Substitution notes on a 69-residue minibinder for the Hsp20 chaperone of Thermoanaerobaculum

The target is molecular chaperone Hsp20 from Thermoanaerobaculum, and its site poses a mixed chemical problem. A helix offers a greasy stripe edged with acidic groups, while nearby strands and proline-containing loops offer exposed backbone and a few charges. A binder has to cover the grease without leaving polar groups unsatisfied. All structures and outcomes here were computed by a prediction model; nothing was measured at the bench.

Target sequence: MRELDWHVFRELESLSERMQALLESAFLAPSRLTSGAVTFPPVDVYETDSEVVVEAELPGVAAQDLHVELEGERLVIFGVMGSDSGDAEETLLRMERPRGRFHRVVPLPSPVVPPFEATLSRGVLAVRLPKPRGSARSIHIAREAT

Starting binder, the first parent: SRMRARYEKLSDSDKEIFQAWVDRYERGNDPFLSLMRINYVLADDPEEKRKWLDWINQYYEYKALYLNQ

On the target, Phe9, Leu12, Leu15, Met19 and Leu23 form the greasy stripe, with Glu13 and Glu24 among the acidic residues beside it. The binder is a bundle of four helices. In the starting model, its Met3, Arg4, Tyr7 and Phe18 met target Phe9, its Phe32, Leu35 and Met36 covered target Met19, and its helix 4 lay near target Gln20, Glu24 and Pro30. Each trial below was compared with the parent, meaning the best design so far.

1. Trial 1 made the substitution R4Q in helix 1 of the starting design. Arg4 had rested against target Phe9. Predicted binding was unchanged, and the parent stayed as it was. Gln4 still lay against Phe9, although the modelled pose shifted. Probably the contact did not need the positive charge, since an uncharged side chain kept it.

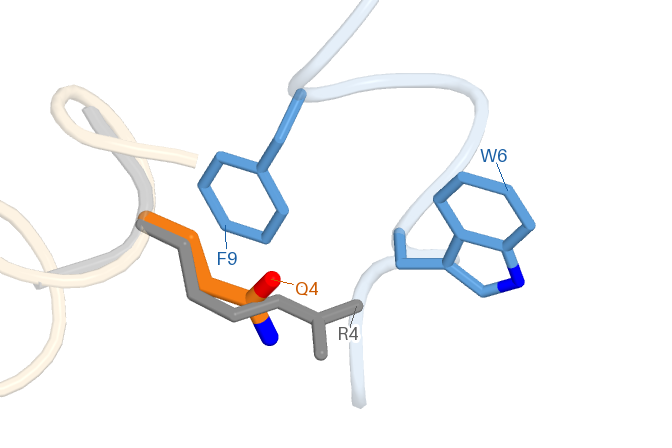
Trial 1, R4Q: the old side chain is gray, the new one orange, and target residues Trp6 and Phe9 are blue. Throughout, dashed lines are the polar contacts of just the one model drawn; the description keeps to bonds found in a majority of the models.

2. Trial 2 made the substitution W21Y in helix 2. In this parent, Trp21 had no steady contact with the target. Predicted affinity neither rose nor fell, and the parent was kept. Tyr21 could not be placed with confidence either. Exchanging one aromatic for a smaller one plausibly mattered little where neither had a settled partner.

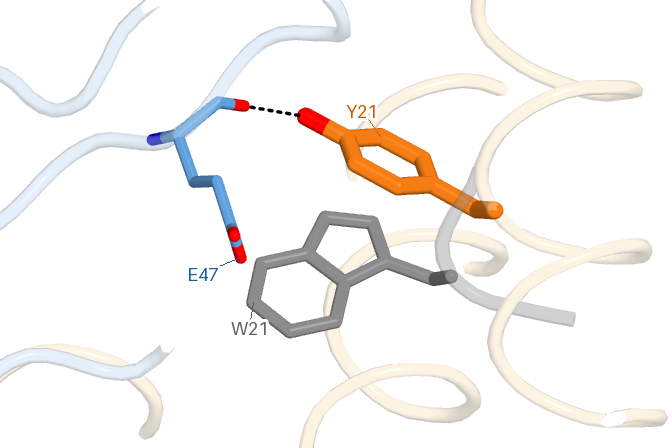
Trial 2, W21Y: the substituted position, drawn with target Glu47.

3. Trial 3 made the substitution K51R in helix 4. Lys51 had lain against target Pro30. The modelled interface was computed to be as favorable as before, no more and no less, so the parent remained. Arg51 formed a salt bridge with target Glu24 in a shifted pose. Opposite charges suit each other, but here the new pairing brought no predicted gain; perhaps losing the proline contact offset it.

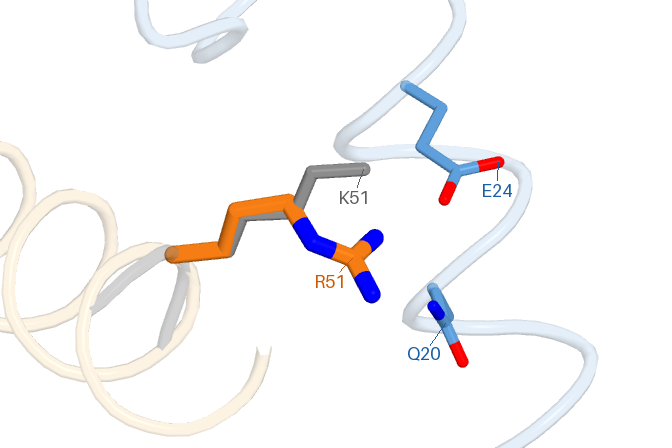
Trial 3, K51R: the substituted position, drawn with target residues Gln20 and Glu24.

4. Trial 4 made the substitution Q58Y, also in helix 4. Gln58 had only grazed target Phe27, Pro30 and Ser31. Predicted binding held level, and the parent was not replaced. Tyr58 made just a slight contact with Phe27. The pose shifted, binder Glu61 gained a salt bridge with target Arg104, and binder Asp54 lost its contact with Pro30. The added aromatic ring seems to have found too little surface to matter.

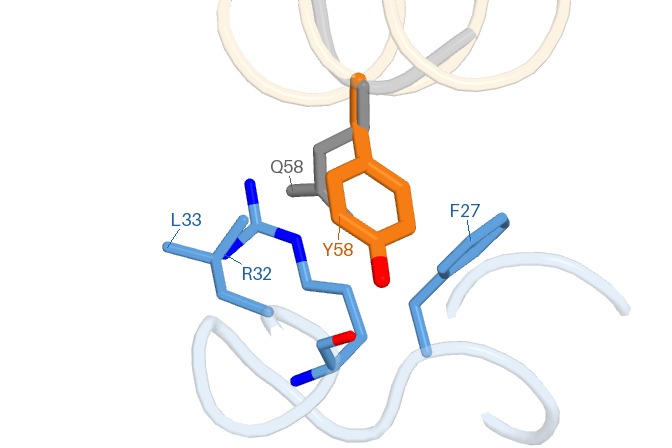
Trial 4, Q58Y: the substituted position, drawn with target residues Phe27, Arg32 and Leu33.

5. Trial 5 made the substitution Y7F in helix 1, removing a hydroxyl group. Tyr7 had lain against target Phe9. The prediction showed no meaningful change, so the parent carried on. The position of Phe7 was too uncertain to assign contacts. The hydroxyl was probably not essential, as the parent's contact was with a greasy ring.

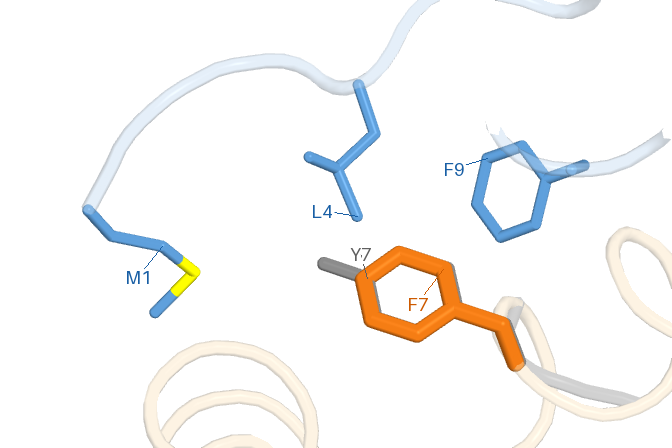
Trial 5, Y7F: the substituted position, drawn with target residues Met1, Leu4 and Phe9.

6. Trial 6 combined two substitutions, Y7K in helix 1 and W52N in helix 4. Tyr7 had touched target Phe9, and Trp52 had covered target Met19 and Gln20. Predicted binding was reduced, and the parent was retained. Neither Lys7 nor Asn52 settled into a reliable position. Both changes replaced an aromatic with a polar side chain beside greasy residues, a likely reason for the loss, but the pair does not show which one was responsible.

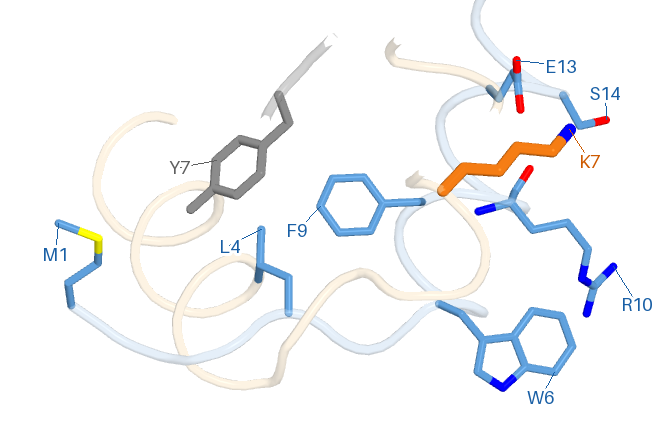
Trial 6, Y7K: the substituted position, drawn with target residues Met1, Leu4, Trp6, Phe9, Arg10, Glu13 and Ser14.

7. Trial 7 made the substitution L35D in helix 3. Leu35 had lain against target Leu15 and Met19. The change was computed to be unfavorable, and the parent stood. Asp35 had no dependable placement. A charged side chain is a poor match for two greasy neighbors, which probably explains the fall.

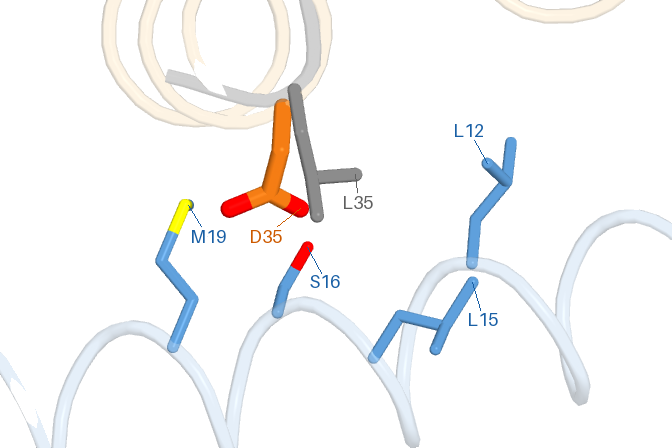
Trial 7, L35D: the substituted position, drawn with target residues Leu12, Leu15, Ser16 and Met19.

8. Trial 8 made the substitution D54N in helix 4, removing a negative charge. Asp54 had rested on target Pro30. Predicted affinity was essentially the same, leaving the parent in place. Asn54 held no steady contact, and the pose shifted. The Pro30 contact therefore appears to have been worth little.

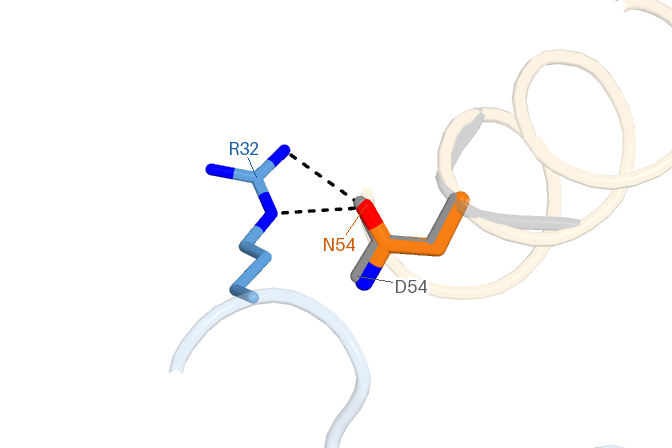
Trial 8, D54N: the substituted position, drawn with target Arg32.

9. Trial 9 combined E26I in helix 2 with L35I in helix 3. Glu26 had formed a salt bridge with target Arg2, while Leu35 had covered target Leu15 and Met19. The two substitutions together left predicted binding where it was, and the parent was kept. Ile26 scarcely met Arg2, but Ile35 touched Leu15, Ser16 and Met19. Elsewhere in a shifted pose, binder Tyr25 gained a hydrogen bond to target Glu11 and binder Trp52 lost Met19. Isoleucine is as greasy as leucine, which may be why position 35 kept its contacts; the separate effects remain unknown.

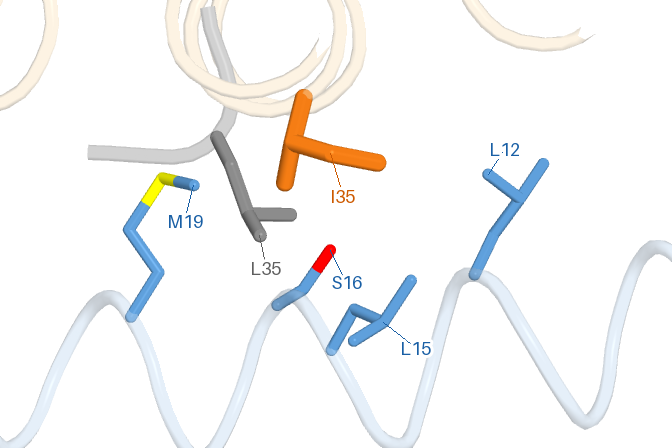
Trial 9, L35I: the substituted position, drawn with target residues Leu12, Leu15, Ser16 and Met19.

10. Trial 10 made the substitution R2E at the start of helix 1, reversing a charge. The backbone of Arg2 had formed a hydrogen bond to target Glu13. No real difference was predicted, and the parent continued. Glu2 was not confidently placed. As the original bond came from the backbone, it may have depended little on the side chain.

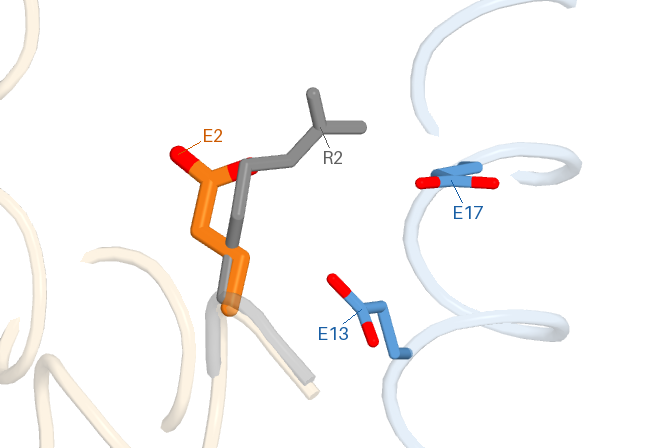
Trial 10, R2E: the substituted position, drawn with target residues Glu13 and Glu17.

11. Trial 11 made the substitution R50Q in helix 4. Arg50 had no steady target contact. The modelled interface neither improved nor deteriorated, so the parent was unchanged. Gln50 was also poorly defined. With no partner to lose, the missing charge probably had little to act on.

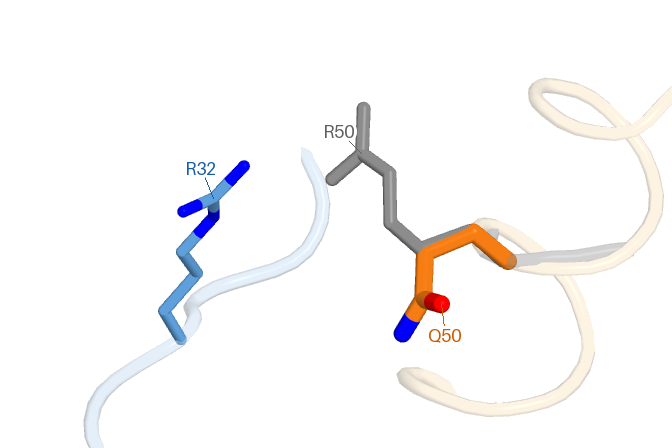
Trial 11, R50Q: the substituted position, drawn with target Arg32.

12. Trial 12 combined Y25F in helix 2 with L53M in helix 4. Tyr25 had lain against target Leu12 and Leu15, whereas Leu53 had no steady contact. Predicted binding was greatly improved, and the double variant became the new parent. Phe25 kept both leucines, and Met53 now reached target Pro107 and Pro109. A greasy side chain meeting the prolines may have helped, as may the loss of a hydroxyl beside the leucines, but the two effects cannot be separated.

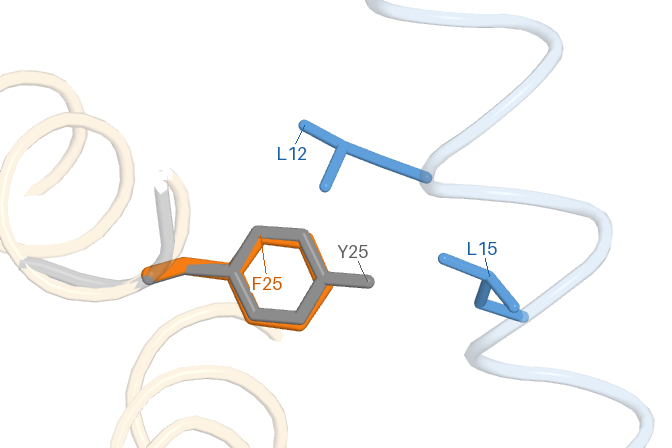
Trial 12, Y25F: the substituted position, drawn with target residues Leu12 and Leu15.

13. Trial 13 made the substitution R4Q again, this time in the new parent. Arg4 still touched target Phe9. Once more the prediction was level, and the parent was kept. Gln4 held the same contact. The earlier inference survives in this background: the charge at position 4 seems dispensable.

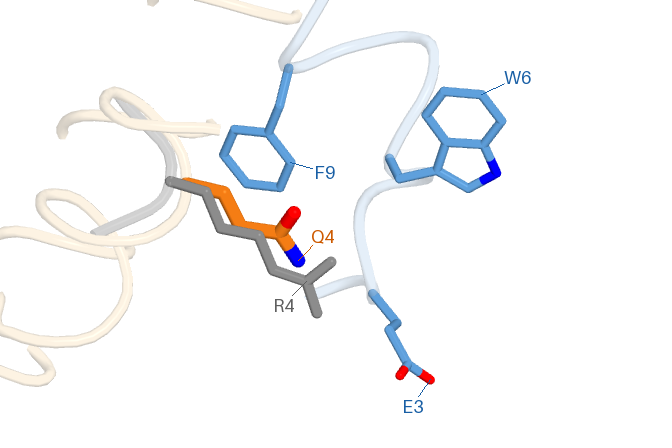
Trial 13, R4Q: the substituted position, drawn with target residues Glu3, Trp6 and Phe9.

14. Trial 14 made the substitution S13T in helix 2. The Ser13 side chain had made a hydrogen bond to the backbone of target Pro132. Predicted affinity rose clearly, and S13T was carried forward. Thr13 instead lay against target Lys131. Elsewhere, binder Ser11 gained a hydrogen bond to target Asp49 and binder Ile17 met target Ser110, while binder Asp14 came close to the like-charged Asp49 and binder Asp54 lost Pro30. These mixed changes do not clearly explain the gain.

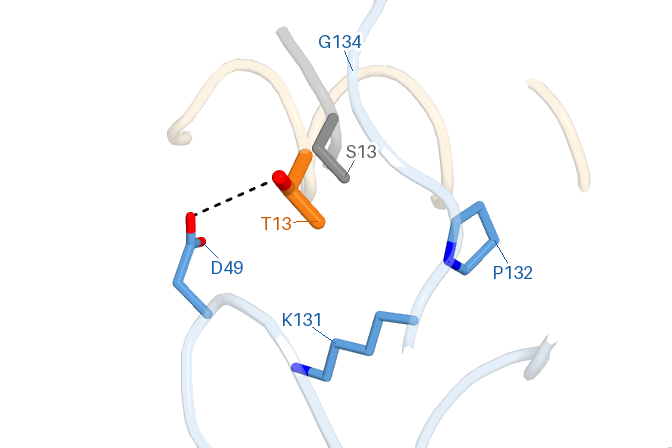
Trial 14, S13T: the substituted position, drawn with target residues Asp49, Lys131, Pro132 and Gly134.

15. Trial 15 made the substitution I56W in helix 4. Ile56 had only brushed target Pro107. The modelled interface improved clearly, making this variant the parent. Trp56 covered Pro107 and Pro109, and its side chain made a hydrogen bond to the backbone of Pro107. Binder Leu33, Met53 and Tyr60 also gained contacts with target Pro107, Val45 and Val105, respectively, while the contacts of binder Ser11 and Thr13 with Asp49 and Lys131 disappeared. A large aromatic that can also hydrogen-bond probably suits this proline-containing stretch better than isoleucine.

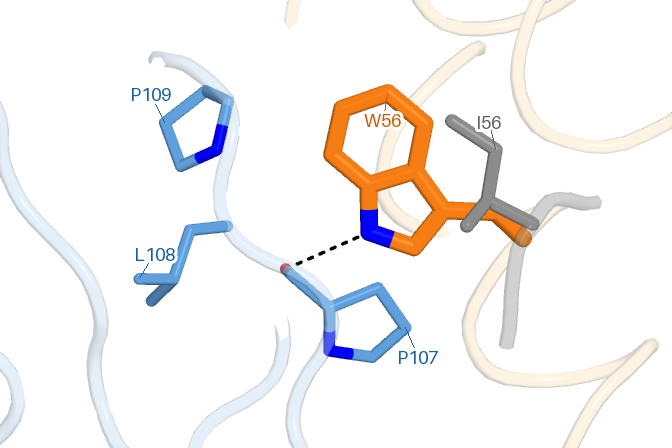
Trial 15, I56W: the substituted position, drawn with target residues Pro107, Leu108 and Pro109.

16. Trial 16 returned to W21Y, now in the current parent. Here Trp21 lay against target Glu73, Ser110 and Pro111, contacts absent from the starting model. Predicted binding was severely reduced, and the parent kept its place. Tyr21 had no reliable position. The smaller ring probably could not replace tryptophan's contacts, which would also fit the neutral result when Trp21 had no steady partner.

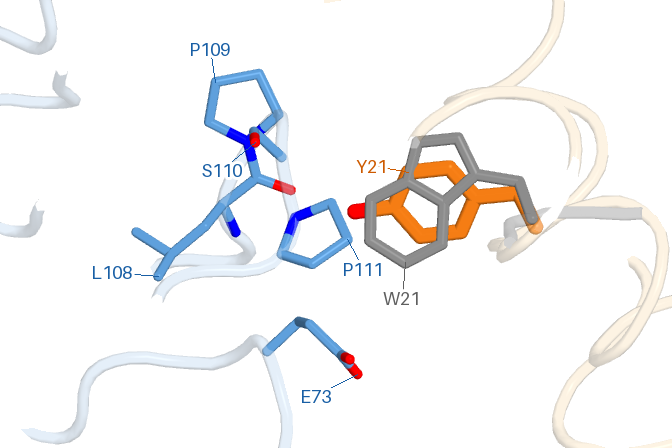
Trial 16, W21Y: the substituted position, drawn with target residues Glu73, Leu108, Pro109, Ser110 and Pro111.

17. Trial 17 made the substitution R37K in helix 3, conserving the positive charge. The Arg37 side chain had made hydrogen bonds to the backbone of target Glu73 and Leu108. The change was computed to be strongly unfavorable, and the parent was retained. Lys37 kept only the bond to Leu108. Binder Leu33, Trp56 and Glu61 also lost contacts with target Pro107, the Pro107 backbone and Thr39, despite new contacts from binder Ile17 and Asp23. Charge alone was apparently not enough; arginine has more hydrogen-bonding groups than lysine.

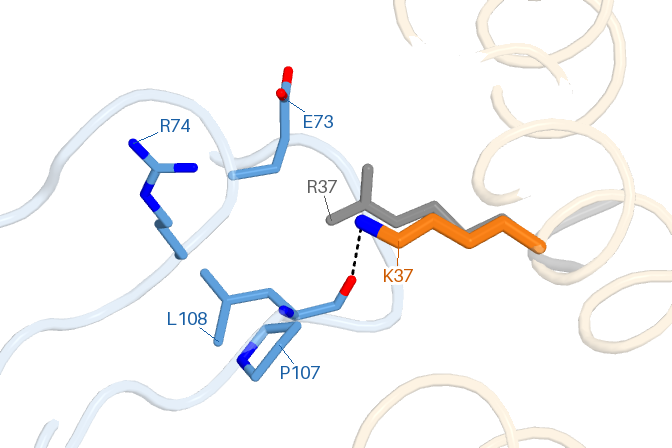
Trial 17, R37K: the substituted position, drawn with target residues Glu73, Arg74, Pro107 and Leu108.

18. Trial 18 made the substitution M36L in helix 3, exchanging one greasy side chain for another. Met36 had covered target Met19 and Leu23. Predicted affinity fell steeply, so the parent was not replaced. Leu36 kept Met19 but lost Leu23. Binder Met53 lost Val45 and Pro109, and binder Leu33 lost Pro107, while Trp21, Asp23 and Trp56 gained contacts. Leucine's different shape may suit this spot less well, although the distant changes make the cause uncertain.

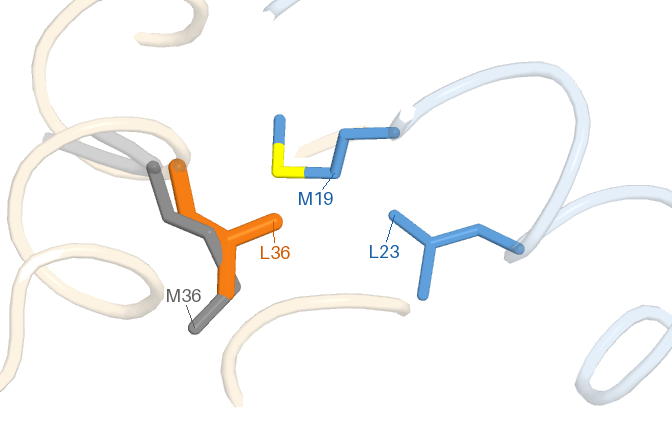
Trial 18, M36L: the substituted position, drawn with target residues Met19 and Leu23.

The best design overall was the parent set in trial 15, which carries Y25F, L53M, S13T and I56W. Its predicted binding is far better than that of the starting design, and its modelled interface is confident.

Final binder: SRMRARYEKLSDTDKEIFQAWVDRFERGNDPFLSLMRINYVLADDPEEKRKWMDWWNQYYEYKALYLNQ

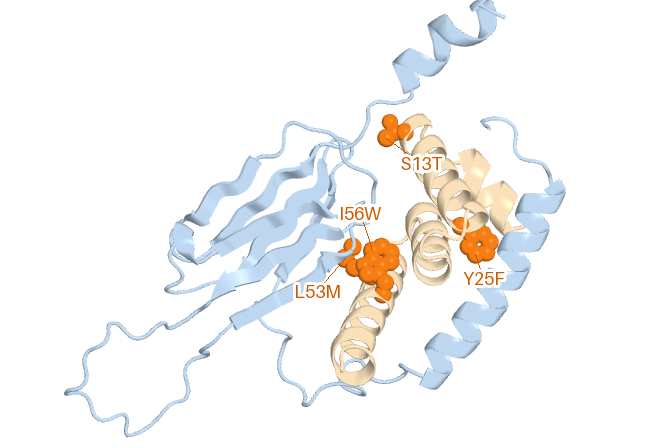
The whole final complex, with the target pale blue, the binder pale orange, and the side chains that differ from the start shown as orange spheres.

What this target wants, as far as the predictions favor anything, is a greasy face against its helix and a well-fitted second contact along residues 107 to 111. On the binder, position 35 should stay greasy: aspartate was unfavorable, while isoleucine was tolerated alongside E26I. Position 36 favored methionine over leucine. Position 56 favored tryptophan, and position 21 also needed it once it touched the target. Position 37 favored arginine, not merely any positive charge. Phenylalanine at 25 and methionine at 53 are worth keeping together, since their contributions were never separated. Threonine at 13 was favored for reasons the contacts leave open. Polar replacements for the aromatics at 7 and 52 are best avoided as a pair, though either might be tolerable alone. Positions 2, 4, 50, 51, 54 and 58 accepted the changes tried without predicted gain or loss, which makes them less promising places to seek affinity with similar swaps.